# Side-chain changes in a nanobody designed against a DnaB helicase-like protein

Target, a DnaB helicase-like protein from Morganellaceae (possibly a single domain): MNVYDLEMAVISGLLSGGATPDAYDVLAILPDEAFSSVHLRRVYGEIKKQALSSAIIDPFFIADAMGEERGILANLLELAKTPVWRANLKGYAEKVMRYWRVRQVTDLINRYQQELCSDF

Starting nanobody: QVQLQESGGGSVQAGGSLRLSCVASGSISSFYSVDWYRQAPGKQRELVAGIFRPWFTLYGDFVKGRFTISRDNAKNTVYLQMDSLKPEDTAVYYCAAEKLDGGIIPYRYWGHGTQVTVSS

This is the structural model for those sequences.
Amino acid sequence: MNVYDLEMAVISGLLSGGATPDAYDVLAILPDEAFSSVHLRRVYGEIKKQALSSAIIDPFFIADAMGEERGILANLLELAKTPVWRANLKGYAEKVMRYWRVRQVTDLINRYQQELCSDF
Amino acid sequence: QVQLQESGGGSVQAGGSLRLSCVASGSISSFYSVDWYRQAPGKQRELVAGIFRPWFTLYGDFVKGRFTISRDNAKNTVYLQMDSLKPEDTAVYYCAAEKLDGGIIPYRYWGHGTQVTVSS
Repeated sequence: MNVYDLEMAVISGLLSGGATPDAYDVLAILPDEAFSSVHLRRVYGEIKKQALSSAIIDPFFIADAMGEERGILANLLELAKTPVWRANLKGYAEKVMRYWRVRQVTDLINRYQQELCSDF
Repeated sequence: QVQLQESGGGSVQAGGSLRLSCVASGSISSFYSVDWYRQAPGKQRELVAGIFRPWFTLYGDFVKGRFTISRDNAKNTVYLQMDSLKPEDTAVYYCAAEKLDGGIIPYRYWGHGTQVTVSS
């Protein structure tokens, strides 16, 4: 299971499970930036917005807000069908956060390497 | 290594159409996403359209149904059909594709860009 599979598992668990206590726990700890996929990050951002403002996580309302054009609802319903163990929603989110931290450290190391090499 | 080559840019009058192509040196099925970005002078680079896993498409808000992204696996090409072009669409358009390094770290490849100029 790669990082994109984990990110999709989080989105699928939120879309199929709805606005449960576990969903709010995930939303409280997992920032939008933790998603490496631009597509999934935008979906997660809208999920979070509606869950916090209206206490609803519903693919129809999310698709409507994201511009229903060109099959956004069908894409969200396909995401929601991704087979996941919803009892593991928080576990998936913790792994997504772990990979995000790996990316942050990697970016920092690469930046320092560039600075050190440019001084030589 | 992976190379991306954009083509199809040029000058067109407002209301006109252009079709951009992005050809990859490797199989485009090996990428998790292939996207089009644009950057106008003095502005930040912004997402125009993208395909994540070949079934999830997303568009920038400014597109408003005027552009269509598509892929042809047989030709190893991603297209951006741009209709009803406006002077505000004038920018350099970049193809970007994303793979995972070791299943964990996203690595993004960029093309060199193709100029699109829309005159009134």

The target site is mostly helical. It includes the N-terminal stretch from M1 to M8, the segment from S36 to V43, residues between E69 and L79, and a helix face from Y99 to T106. Both chains are numbered sequentially, and residues belong to the nanobody unless marked as the target's. All structures and binding effects described here are computed, and none is measured.

## Round 1: G103P

G103P replaces a CDR3 glycine whose backbone hydrogen-bonds to that of target V3. Predicted affinity increases, and the variant becomes the current lead.

Proline keeps that bond and rests against target N2, while F56 gains target I72 and I104 gains target V102. The ring probably stiffens the loop in a shape suited to backbone pairing.

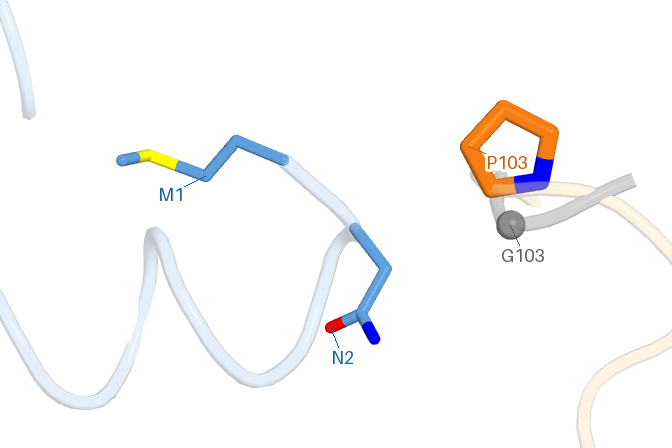
G103P beside target M1 and N2, with the old residue in gray, the new in orange and the target in blue. These views use one predicted model apiece and draw its polar contacts as dashes; a bond that most other predictions lack is treated as absent in the text.

## Round 2: F52T

F52T removes a CDR2 ring that lies among target Y4, M8, S37, H39 and L40. The variant scores below the current lead and is dropped.

Threonine reaches only target H39, W55 loses target E78 and L79, and Y32 moves its hydrogen bond from target N2 to S37. A small polar side chain likely underfills this largely hydrophobic pocket.

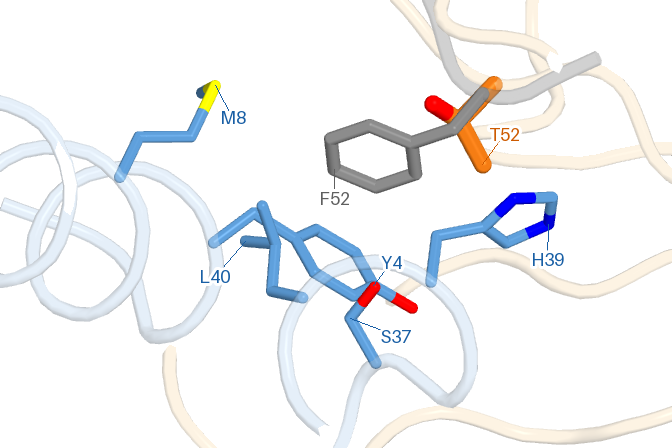
F52T with target Y4, M8, S37, H39 and L40.

## Round 3: W55L, F56Q, P106R

In CDR2, W55L replaces a ring touching target E78 and L79, and F56Q one touching target H39, V43, I72, N75 and L79. In CDR3, P106R replaces a proline against target Y4 and S36. The modelled interaction gets much weaker, and none of the changes is kept.

The variant cannot be placed reliably on the target. Losing aromatic cover over target L79 may contribute, but the changes are not separable.

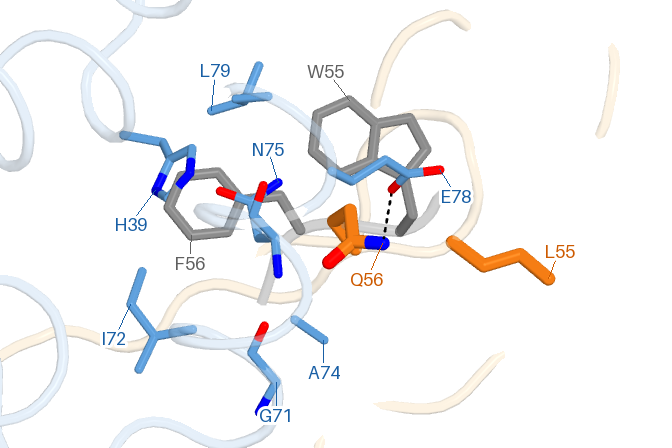
W55L and F56Q near target H39, I72, N75, E78 and L79.

## Round 4: D35K

D35K reverses the charge of a CDR1 residue that only grazes target H39. Predicted affinity decreases sharply, so D35 stays.

No dependable binding geometry emerges, and the faint original contact does not explain so large an effect. Lysine may be too long, or unfavorably charged, beside the histidine.

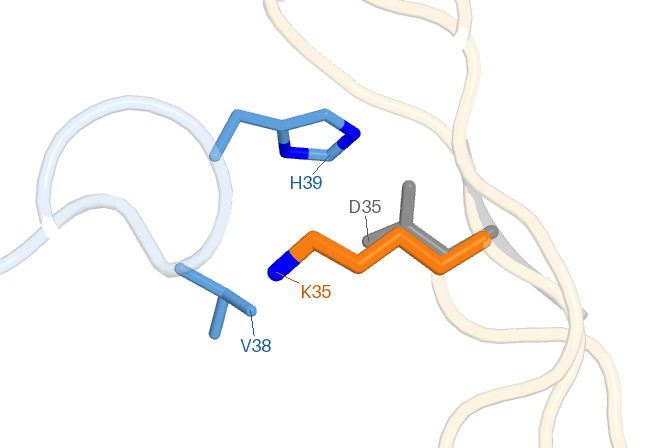
D35K laid onto the earlier design's pose, with target V38 and H39.

## Round 5: I104E

I104E introduces a charge where CDR3 leans on target Y99 and V102. The modelled interaction gets weaker, and isoleucine is retained.

Glutamate keeps target Y99 but loses V102; F56 also leaves target I72, and L100 leaves target V3. This nonpolar patch probably offers little compensation for desolvating a carboxylate.

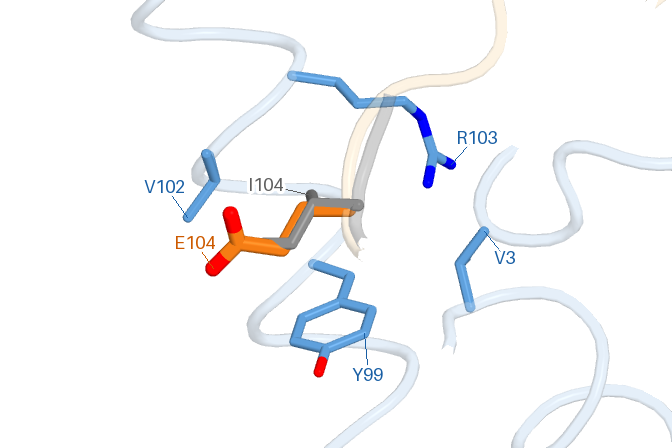
I104E with target V3, Y99, V102 and R103.

## Round 6: F52L, L100T, R108G

F52L alters the ring in the pocket around target M8 and L40. In CDR3, L100T shortens a side chain lying along target N2, V3 and Y4, and R108G removes one with no persistent target contact. The combination scores far below the current lead and is discarded.

Its placement is uncertain. Reduced hydrophobic packing and a looser CDR3 are both plausible causes.

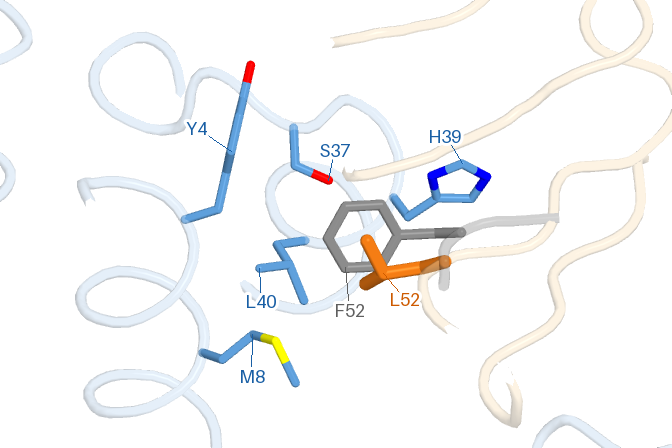
F52L with target Y4, M8, S37, H39 and L40.

## Round 7: F52S, L58Y, Y59F

F52S, L58Y and Y59F all fall in CDR2. Beforehand, F52 fills its pocket, L58 touches target H39 and R42, and Y59 contacts target E69 while its backbone bonds to target R42. Predicted affinity decreases, and the current lead stands.

S52 merely brushes target H39, and Y58 keeps target H39 but loses R42. F59 adds a backbone hydrogen bond to target E69. Y32 and W55 shift as in round 2, hinting at a vacated pocket again, although no change is isolated.

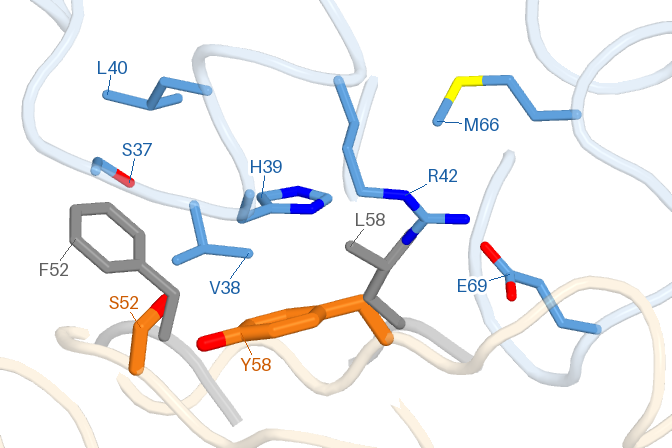
F52S and L58Y near target S37, H39, L40, R42 and E69.

## Round 8: Y32V, F52Y, L58D

Y32V shrinks a CDR1 residue that hydrogen-bonds to target N2 and touches target Y4. F52Y adds a hydroxyl to the pocket ring, and L58D replaces the leucine against target H39 and R42. The modelled interaction gets stronger, and all three changes enter the current lead.

D58 forms a salt bridge with target R42 and a hydrogen bond to target H39, which framework L47 now touches too. V32 keeps only target Y4, and Y52 only target H39 and L40. W55 loses target L79, while F56 trades target H39 and V43 for E78. The new polar pairing may outweigh the lost packing, but the gain belongs to the set.

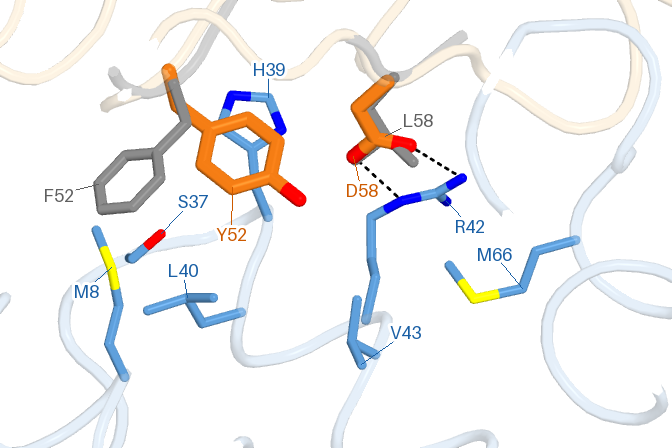
F52Y and L58D near target M8, S37, H39, L40 and R42.

## Round 9: D35A

D35A removes a carboxylate that now hydrogen-bonds to target H39. The variant scores far below the current lead and is set aside.

No reliable pose is found. Since alanine is small and neutral, bulk and positive charge cannot explain both this result and round 4; the aspartate itself appears important.

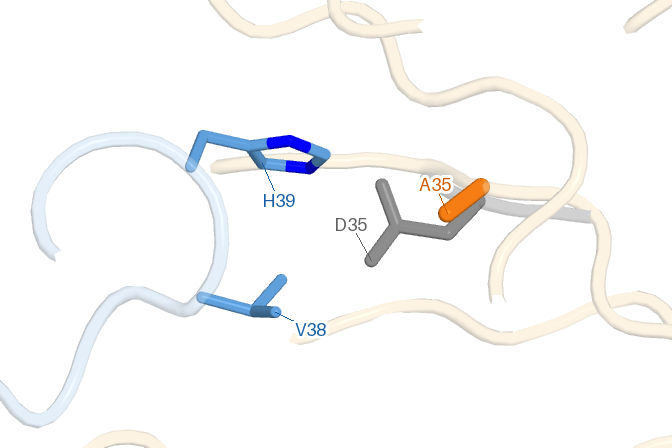
D35A laid onto the earlier design's pose, with target V38 and H39.

## Round 10: P103D

P103D replaces the proline that touches target N2 and pairs with the backbone of target V3. Predicted affinity is essentially unchanged, and P103 stays.

Aspartate preserves both interactions. The benefit in round 1 may therefore come from replacing a flexible glycine and reaching target N2, with no special need for a ring.

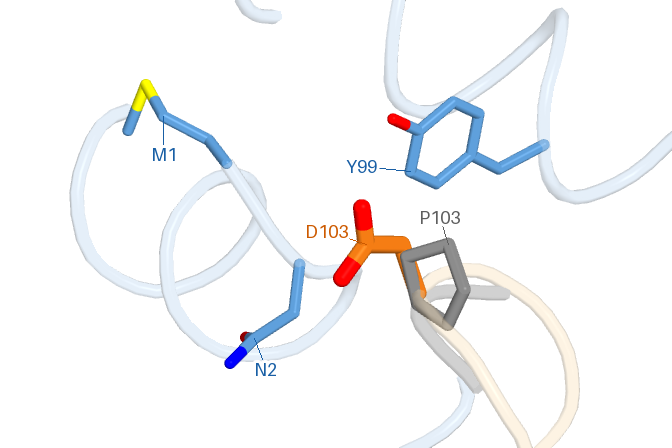
P103D with target M1, N2 and Y99.

## Round 11: V32N

V32N puts an amide where valine meets target Y4. The modelled interaction gets weaker, so valine remains.

N32 still touches target Y4, and E98 gains packing there, while P106 swaps target S36 for R103. These contacts do not clearly explain the decline, though burying an unpaired amide may be costly.

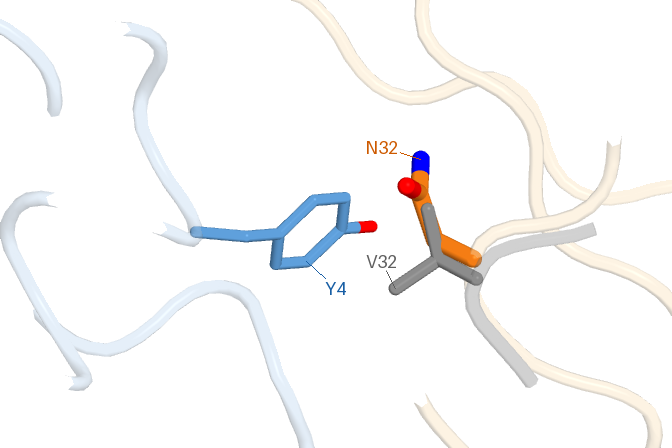
V32N beside target Y4.

## Round 12: R53Y, D58N, P106K

R53Y replaces a CDR2 arginine that currently just skims target M8. D58N neutralizes the partner of target H39 and R42, and P106K replaces the proline against target Y4 and S36. Predicted affinity decreases greatly, and the current lead is kept.

The pose is too uncertain to interpret. The removed charge could matter, as could losing P106, which also changes in round 3, but neither is tested alone.

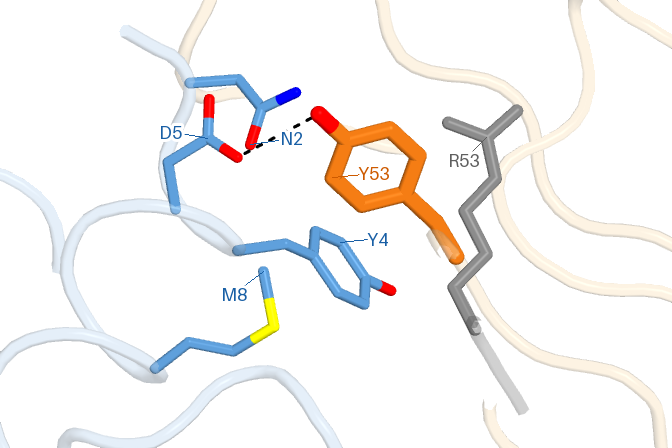
R53Y with target N2, Y4, D5 and M8.

## Round 13: Y52F

Y52F removes the hydroxyl from a ring touching target H39 and L40. The variant scores above the current lead and replaces it.

F52 regains target Y4, M8 and S37. R53 forms a salt bridge with target D5, and W55 adds target M8 and N75, although F56 loses target E78. The hydroxyl probably keeps the ring from seating fully, suggesting that round 8 gains despite F52Y.

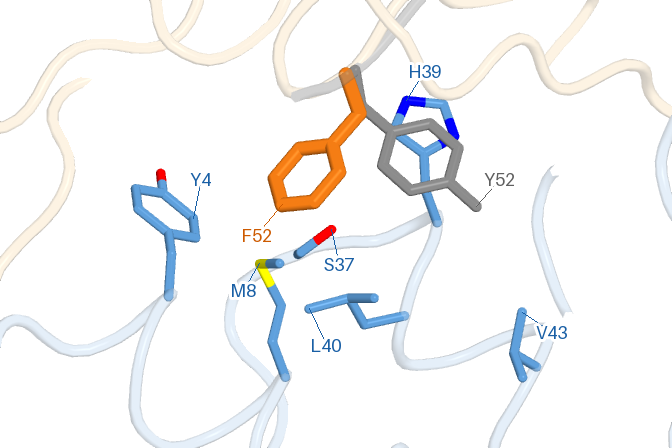
Y52F with target Y4, M8, S37, H39, L40 and V43.

## Round 14: W55H

W55H shrinks the ring system spanning target M8, N75, E78 and L79. Predicted affinity decreases, and tryptophan is retained.

Histidine makes only glancing contact with target N75, and P106 loses target Y4. The smaller, more polar ring seems unable to bridge these helices.

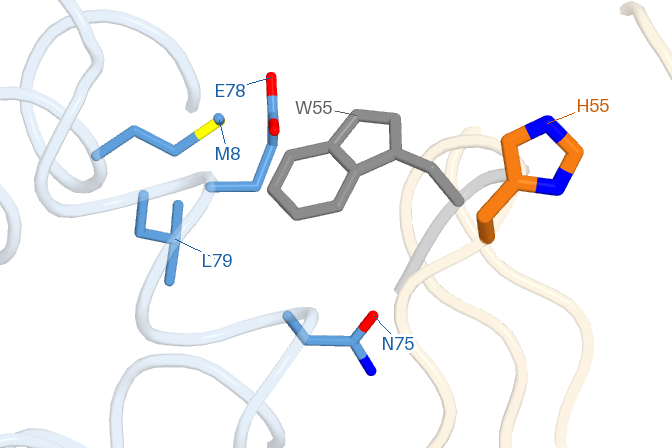
W55H with target M8, N75, E78 and L79.

## Round 15: F52L

F52L, now alone, replaces the ring among target Y4, M8, S37, H39 and L40. The modelled interaction gets weaker, so F52 stays.

Leucine keeps all of these except target S37, and W55 loses target M8. Hydrophobicity alone appears insufficient: a flat ring probably fills the pocket better and supports W55.

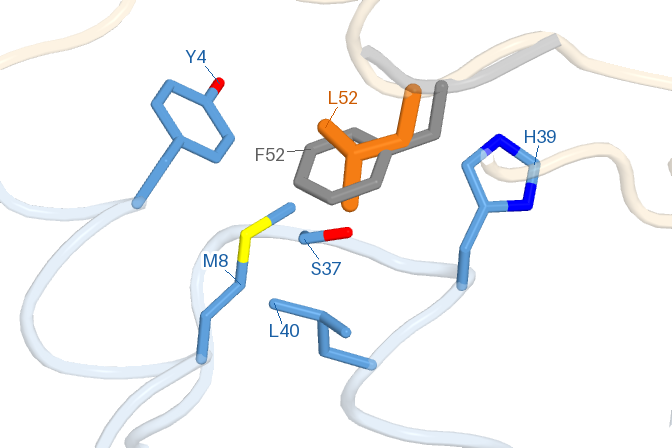
F52L among target Y4, M8, S37, H39 and L40.

## Round 16: D35K

D35K this time replaces an aspartate hydrogen-bonded to target H39. The variant scores far below the current lead and is not kept.

It has no trustworthy pose. Together with rounds 4 and 9, this suggests that the short acidic side chain helps seat the nanobody around target H39.

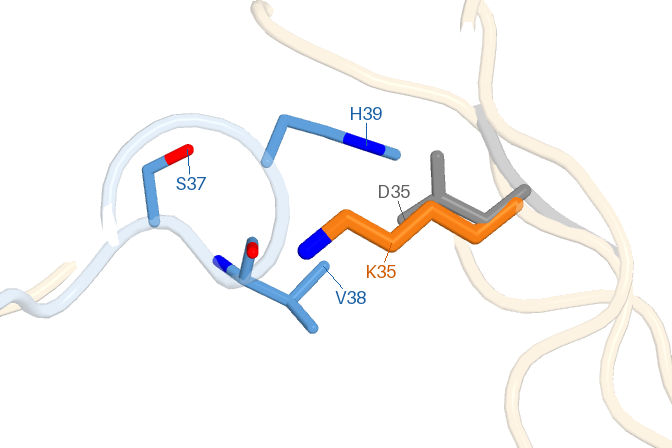
D35K laid onto the earlier design's pose, with target S37, V38 and H39.

## Final design

The best design is the round 13 variant, which carries Y32V, L58D and G103P. It scores far above the start, and its interface is predicted with confidence.

Final nanobody: QVQLQESGGGSVQAGGSLRLSCVASGSISSFVSVDWYRQAPGKQRELVAGIFRPWFTDYGDFVKGRFTISRDNAKNTVYLQMDSLKPEDTAVYYCAAEKLDGPIIPYRYWGHGTQVTVSS

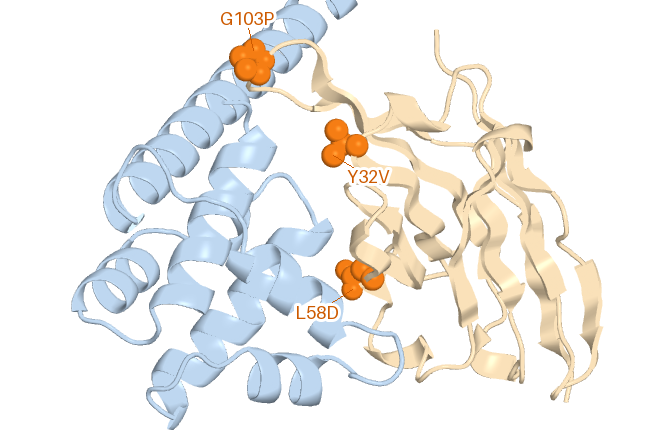
The final complex, with the target pale blue, the nanobody pale orange and side chains that differ from the start as orange spheres.

## What this target wants from a binder

The predictions favor an aromatic CDR2 core. F52 fills the pocket around target Y4, M8 and L40, while W55 spans target M8 to L79. F56 lies alongside, though its contribution is not isolated.

They also favor acidic partners for target H39 and R42. D35 has the clearest support, whereas D58, which engages both, is supported only by combined changes.

Along the target's N-terminus, the preference is for valine over asparagine at nanobody position 32, and for proline or aspartate at 103 with backbone pairing to target V3 intact. Nonpolar I104 suits target Y99 and V102.

The predictions argue against lysine or alanine at 35, smaller or hydroxyl-bearing residues at 52, histidine at 55 and glutamate at 104. L100 and P106 also merit caution, since every combination that changes either sharply lowers predicted affinity.